Biochemist: How does a nanobody grip a surface that mixes greasy side chains with charged ones, across helices and a strand edge? Our target is a bacterial TusA-related sulfurtransferase.

Target: MSNSCDADYFLDITSDVCPITFVKTKLKLEKMQVGETLSVRLKGEEPRRNVPESVQELGHLILKLEPEVIAEGVSVFHLLIQKKG

Starting nanobody: QVQLVESGGGSVQAGGSLRLSCAASGKTSELLAMGWFRQAPGKEREGVAALNLLFDRTYYADSVKGRFTVSLDNAKNTVYLQMNSLKPEDTALYYCAASFALYYDVLEPGNYAYWGQGTQVTVSA

Structure prediction before any mutation:
């Protein structure tokens, strides 16, 4: 798994649906210090678009978003976020 | 798997314009980034302009801001680079690139997995 080793924290929301996906991500970020990183494992077209968008709207930095495996029909992604002020 | 084919390169005098095209085929609906890169003789490949396809945002190298415009035609799966006010220092081999991942630095060549063959742009004084 390419992302989880580099992050300060990890969150798996692959079993969640909107809005719980974003709520869990937001709550995790609220407990973090500025500069720390969070790797989020998410699944589905909606969370792939909505979670990064919502995190950016909160003012945090999206460092990368990549598929877990490169294959047709891939729906699991790793999102790396850096907490900002 | 994605195939990229560039076209539109050529020779032009300084101050002129060219429009490059990059036709994408294959698994294009899942791409998250596409961009234009260039390499002049003796220099490293550098980012010129790129698209964040998740949020539909464009990015440009400082050296081309205000002169070049990148755009996407979804109906044709084609990315364009409109190059205006061309300078001799714009002379290079121009590449189209694509990725299934999105990184913060969308102009970094190392973040792209799929590359076209390149099209030559030559700008004479």
């Amino acid at each position: 798994m390419s992302n989880s080793c580099d992050a300060d924290y990890f969150l798996d929301i692959t079993s969640d649906v909107c809005p719980i996906t974003f709520v869990k991500t937001k709550l995790k970020l609220e407990k973090m210090q500025v500069g720390e990183t969070l790797s989020v494992r998410l699944k589905g077209e909606e969370p792939r678009r909505n979670v990064p968008e919502s995190v950016q709207e909160l003012g945090h930095l999206i460092l990368k978003l990549e598929p877990e495996v490169i294959a047709e029909g891939v729906s699991v992604f790793h999102l790396l976020i850096q907490k900002k002020g | 798997q994605v195939q990229l084919v560039e076209s539109g390169g050529g020779s032009v005098q300084a101050g002129g314009s060219l429009r490059l095209s990059c036709a994408a085929s294959g698994k294009t609906s899942e791409l998250l980034a596409m961009g234009w890169f260039r390499q002049a003789p003796g220099k490293e490949r550098e980012g010129v302009a790129a698209l964040n396809l998740l949020f539909d945002r464009t990015y440009y190298a400082d050296s081309v801001k205000g002169r070049f415009t990148v755009s996407l035609d979804n109906a044709k799966n084609t990315v364009y680079l409109q190059m205006n006010s061309l300078k001799p220092e714009d002379t290079a081999l121009y590449y189209c690139a694509a990725s299934f991942a999105l990184y913060y630095d969308v102009l970094e060549p190392g973040n792209y997995a799929y590359w076209g063959q390149g099209t030559q742009v030559t700008v004479s004084a």

Structural biologist: Every structure and verdict here comes from computation, with no affinity measured. Numbering runs sequentially along each chain. Initially, the nanobody's CDR3 pairs backbones with target Leu63 and Leu65, CDR2 lies against a helix, and CDR1 touches Leu65 and Glu72.

Biochemist: Would alanine in place of CDR1's Leu32, with isoleucine in place of CDR2's Leu54, compromise the hold?

Structural biologist: Yes, the predicted hold weakens. Alanine gives up target Leu65, while isoleucine moves there from Arg49. Either mutation could be responsible.

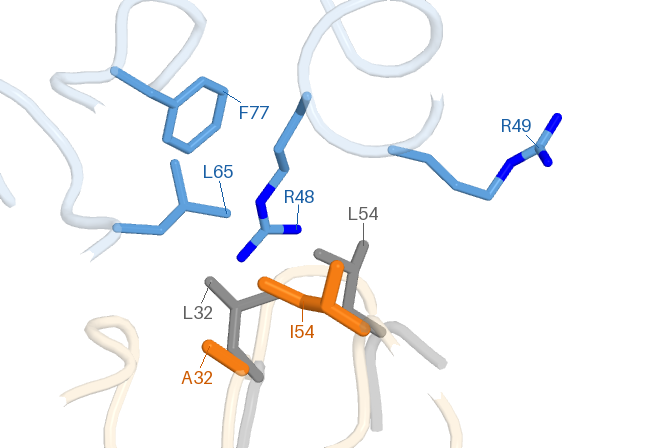
Ala32 and Ile54 near target Arg48, Arg49 and Leu65, with old side chains gray, new ones orange and target residues blue. Dashes in these pictures mark polar contacts in a single prediction; some don't hold up in repeat predictions, and the text doesn't count them.

Biochemist: What verdict would you give tyrosine in place of CDR3's Leu102?

Structural biologist: Favourable; predicted binding rises. Tyrosine keeps the backbone hydrogen bond to target Leu65 and also rests on Ile62, probably covering more nonpolar surface. This becomes the best design so far.

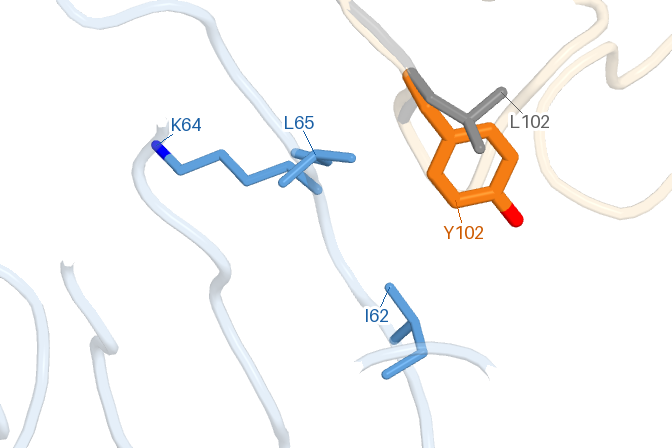
Tyrosine replacing Leu102, beside target Ile62, Lys64 and Leu65.

Biochemist: Gain, loss or no change from aspartate in place of CDR1's Glu30, with histidine in place of Tyr102?

Structural biologist: A predicted loss. Position 30 only grazes the target either way. Histidine trades target Ile62 for Lys64, a plausible cost, though the mutations aren't separated.

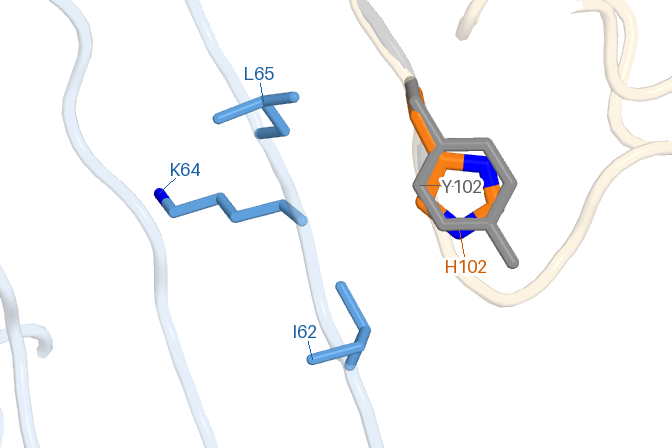
Histidine replacing Tyr102, beside target Ile62, Lys64 and Leu65.

Biochemist: With tryptophan in place of CDR3's Phe100, the design binds about as well as the best so far. True or false?

Structural biologist: False; it's predicted to bind worse. Tryptophan presses on target Pro67 and Ile70, which phenylalanine only brushes, so the contacts don't explain the drop.

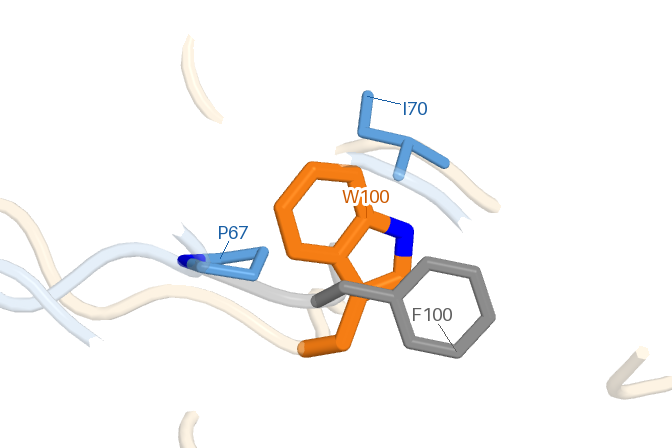
Tryptophan replacing Phe100, near target Pro67 and Ile70.

Biochemist: Would lysine in place of CDR3's Ala101 loosen the grip?

Structural biologist: Yes, severely, in the prediction. Lysine forms a salt bridge with target Glu66, but the binder's Tyr103 stops packing there. Perhaps the long side chain crowds its neighbour.

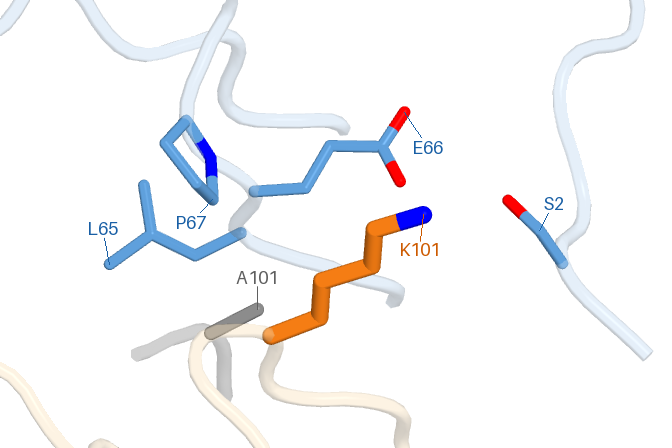
Lysine replacing Ala101, near target Leu65, Glu66 and Pro67.

Biochemist: Your verdict on tryptophan in place of CDR2's Phe55?

Structural biologist: Favourable; modelled binding goes up. Tryptophan keeps target Pro52 and Gln56 but loses Glu53 and Ile62, while the binder's Leu54 shifts from Leu65 to Arg48. The broader ring may suit the helix, though contacts alone don't show why. This design carries forward.

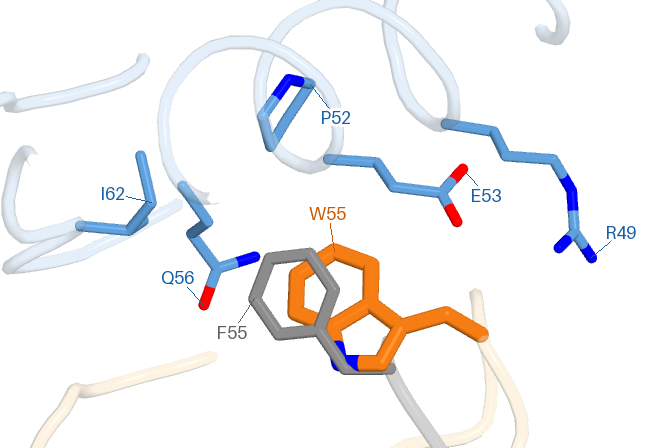
Tryptophan replacing Phe55, beside target Pro52, Glu53, Gln56 and Ile62.

Biochemist: Gain, loss or no change from histidine in place of CDR3's Tyr104?

Structural biologist: Essentially no predicted change. Histidine loses target Leu61 but retains the packing and backbone bond with Leu63, so tyrosine seems dispensable. It stays for now.

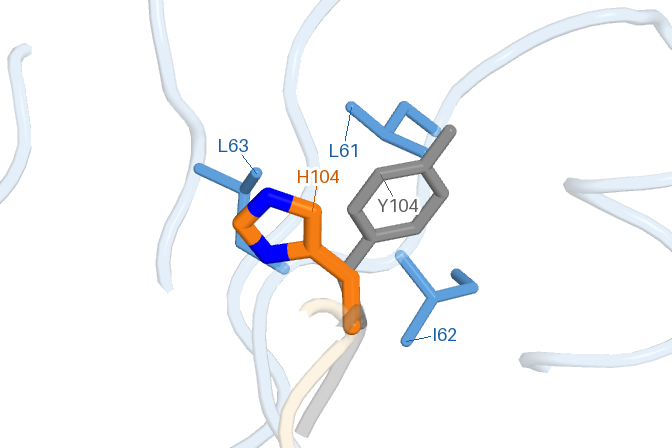
Histidine replacing Tyr104, beside target Leu61, Ile62 and Leu63.

Biochemist: Isoleucine in place of CDR2's Leu53 leaves binding about equal. True or false?

Structural biologist: True, as modelled. Neither side chain makes lasting contact with the target, and we keep leucine.

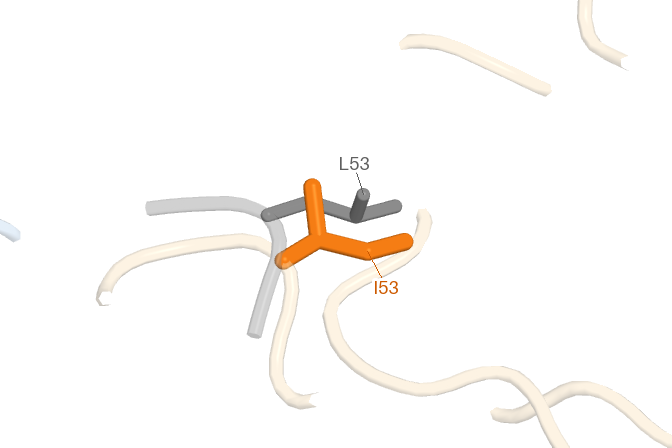
Isoleucine replacing Leu53, with no target residue close enough to draw.

Biochemist: Would glycine in place of Phe100, with asparagine in place of Tyr103, both in CDR3, compromise the hold?

Structural biologist: Yes, that's the prediction. Glycine loses target Ile70, and asparagine loses tyrosine's packing on Lys64 and Glu66 and its hydrogen bond to Glu66. Both losses could contribute.

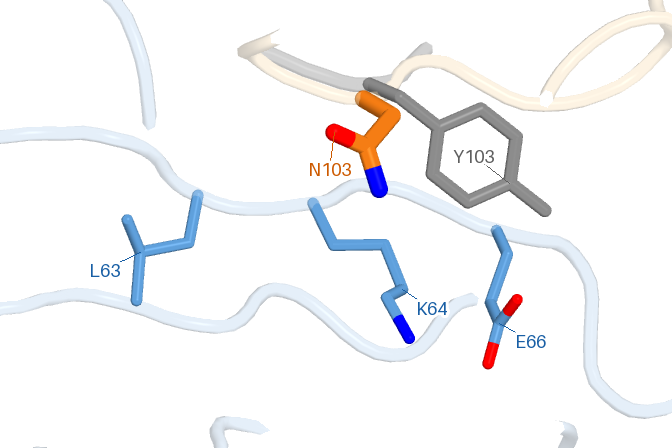
Asparagine replacing Tyr103, near target Leu63, Lys64 and Glu66.

Biochemist: How would you judge phenylalanine in place of Tyr102?

Structural biologist: Unfavourably; predicted binding falls. Contacts with target Ile62 and Leu65 persist. The missing hydroxyl presumably matters, but no specific contact explains how.

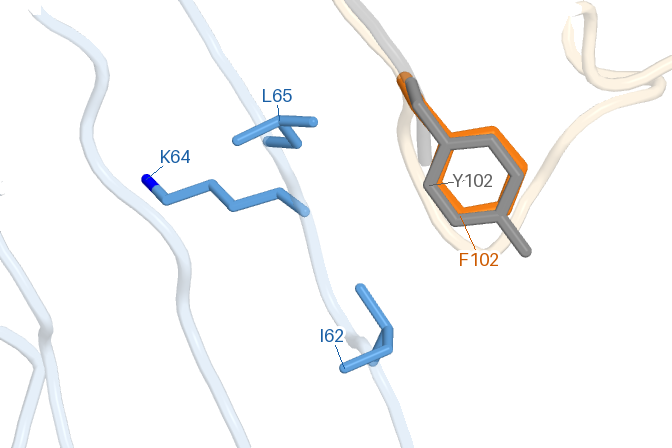
Phenylalanine replacing Tyr102, beside target Ile62, Lys64 and Leu65.

Biochemist: Gain, loss or no change from leucine in place of Trp55?

Structural biologist: A computed loss. Leucine keeps target Gln56 but cedes Pro52 to the binder's Leu54, which leaves Arg48. A broad ring apparently covers this helix better.

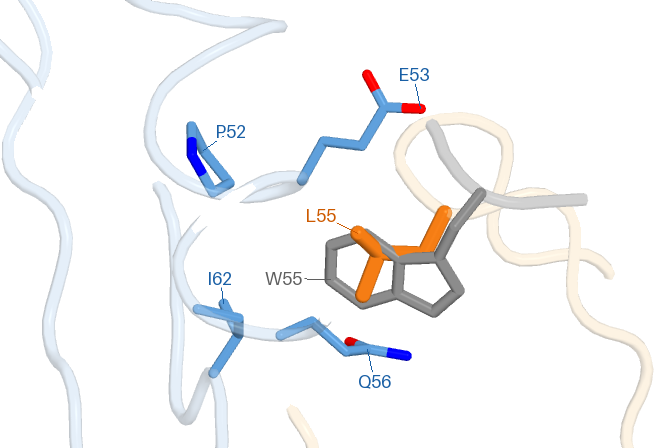
Leucine replacing Trp55 near target Pro52 and Gln56, with the old binder laid onto the new pose.

Biochemist: Tyrosine in place of Phe100, with aspartate in place of Tyr104, matches the best design so far. True or false?

Structural biologist: False; expect weaker binding. Position 100 loses target Ile70. Aspartate keeps its Leu63 contacts but loses Leu61, and puts a charge beside leucines, which may be costly. The blame can't be divided.

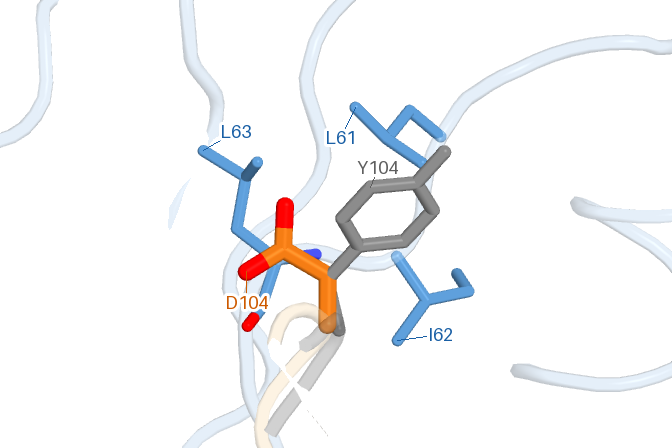
Aspartate replacing Tyr104, beside target Leu61, Ile62 and Leu63.

Biochemist: Would phenylalanine in place of Leu32 weaken the hold?

Structural biologist: Yes, according to the prediction. It keeps target Arg48 and Leu65 and adds Phe77. The rigid ring may fit awkwardly, but the contacts reveal no penalty.

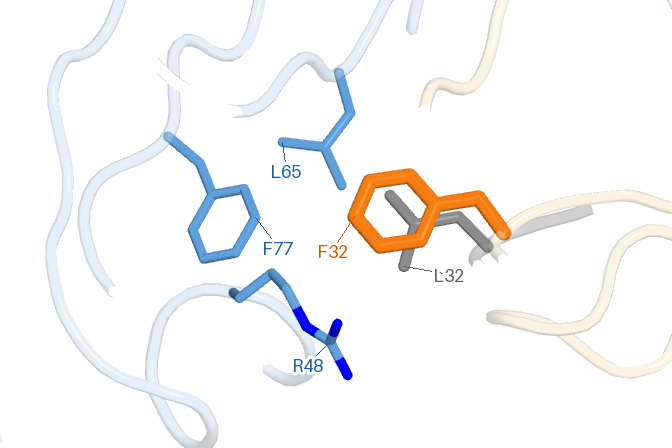
Phenylalanine replacing Leu32, among target Arg48, Leu65 and Phe77.

Biochemist: What verdict for arginine in place of Tyr103?

Structural biologist: Unfavourable; modelled binding goes down. Arginine forms a salt bridge with target Glu66 but brings positive charge near Lys64. Neutral tyrosine engages both, presumably without that repulsion.

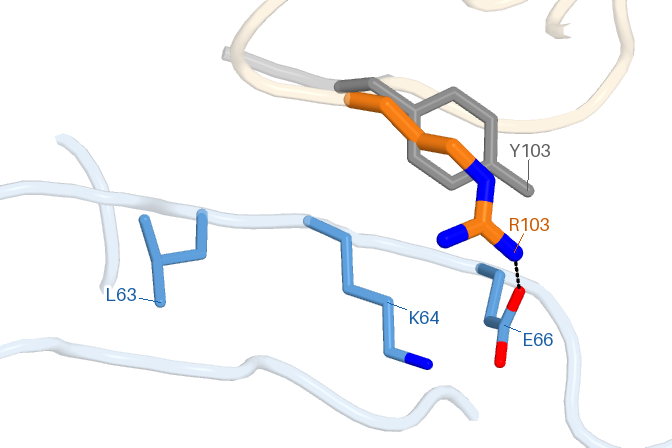
Arginine replacing Tyr103, near target Lys64 and Glu66.

Biochemist: Gain, loss or no change from glutamate in place of Leu32?

Structural biologist: No real change is predicted. Glutamate keeps the packing on target Arg48 and Leu65 and adds a salt bridge to Arg48, perhaps just repaying the cost of shedding water. Leucine stays.

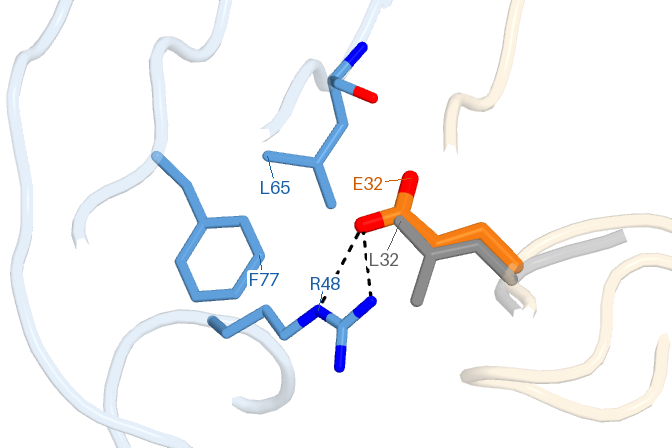
Glutamate replacing Leu32, among target Arg48, Leu65 and Phe77.

Biochemist: Valine in place of both Leu54 and Tyr104 leaves binding about equal. True or false?

Structural biologist: False; it's predicted to bind better. Leu54 leans on target Arg48; Val54 adds Arg49 and Leu65, plus a hydrogen bond to Arg49 involving backbone. Val104 preserves tyrosine's Leu61 and Leu63 contacts. The binder's Trp55 gains Glu53 and Ile62, and Tyr102 gains Lys64. Smaller side chains may let the loops settle closer, though neither mutation earns the credit alone. Both carry forward.

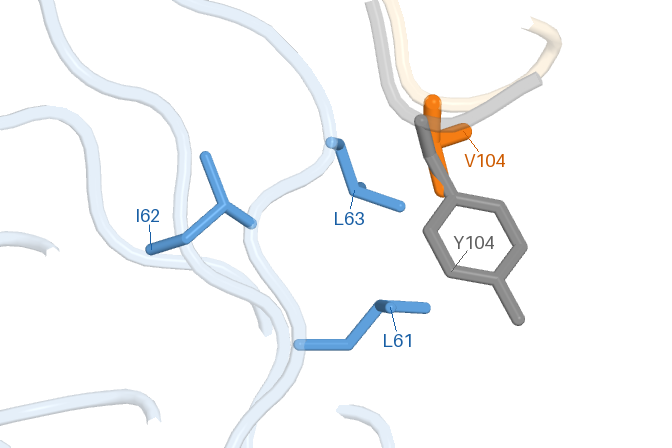
Valine replacing Tyr104, beside target Leu61, Ile62 and Leu63.

Biochemist: Would tryptophan in place of Leu32, with leucine in place of Trp55, compromise the hold?

Structural biologist: Yes, the predicted loss is large. No reliable pose emerges, so the new contacts are unknown. Leu32's fit against target Leu65 and Phe77 and Trp55's cover of the helix may both suffer.

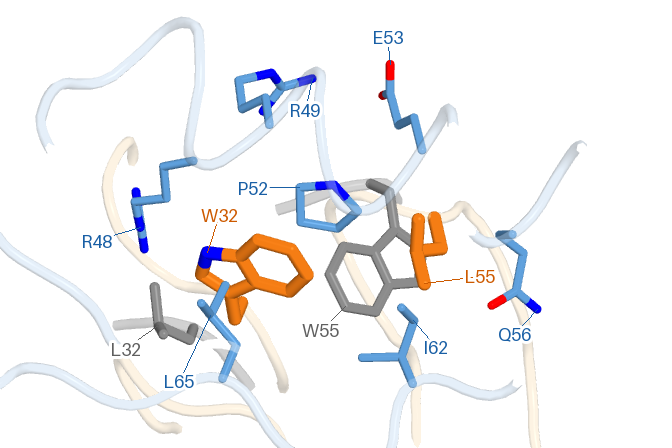
Trp32 and Leu55 in an uncertain pose, with target Arg48, Pro52, Gln56 and Leu65.

Biochemist: And your verdict on leucine in place of Tyr103?

Structural biologist: Strongly unfavourable in the prediction, and the pose is too uncertain to read. Leucine cannot supply tyrosine's hydrogen bond to target Glu66, and may cover Lys64 poorly.

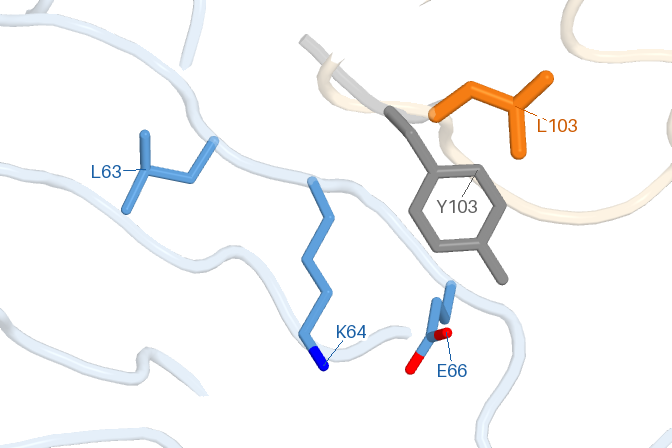
Leucine replacing Tyr103 near target Lys64 and Glu66, with the variant laid onto the earlier design's pose.

Biochemist: Which design comes out best overall?

Structural biologist: The one with Val54, Trp55, Tyr102 and Val104. Its predicted binding is far better than the start's, with a confidently modelled interface.

Final nanobody: QVQLVESGGGSVQAGGSLRLSCAASGKTSELLAMGWFRQAPGKEREGVAALNLVWDRTYYADSVKGRFTVSLDNAKNTVYLQMNSLKPEDTALYYCAASFAYYVDVLEPGNYAYWGQGTQVTVSA

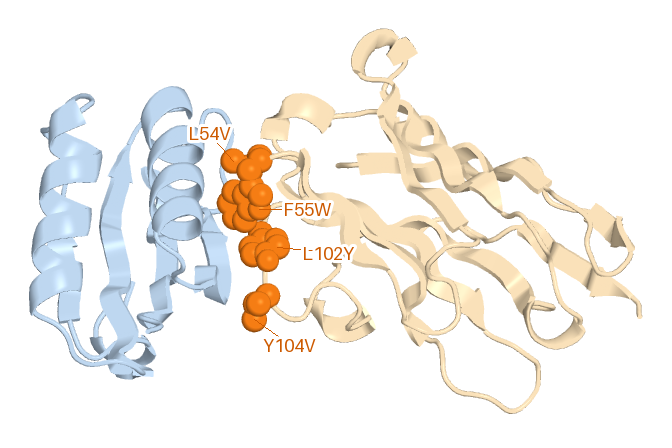
The final complex, target pale blue and binder pale orange, with side chains that differ from the start as orange spheres.

Biochemist: So what does this target want?

Structural biologist: The predictions favor CDR3 pairing its backbone with target Leu63 and Leu65. Along that strand, they prefer a small residue at binder position 101, tyrosine at 102 over Ile62, and tyrosine at 103 spanning Lys64 and Glu66. Position 104 accepts several side chains, including valine against the leucines.

On the helix, they favor tryptophan at binder position 55 over Pro52 and Gln56. Val54, introduced together with Val104, nestles against target Arg48 and Arg49, and the binder's Asp56 forms a salt bridge with Arg49. Leucine or glutamate suits position 32, and phenylalanine is best kept at 100.

They discourage extra bulk at binder positions 32 and 100, leucine at 55 or 103, and positive charges at 101 or 103. Here, an added contact or salt bridge is no guarantee of better predicted binding.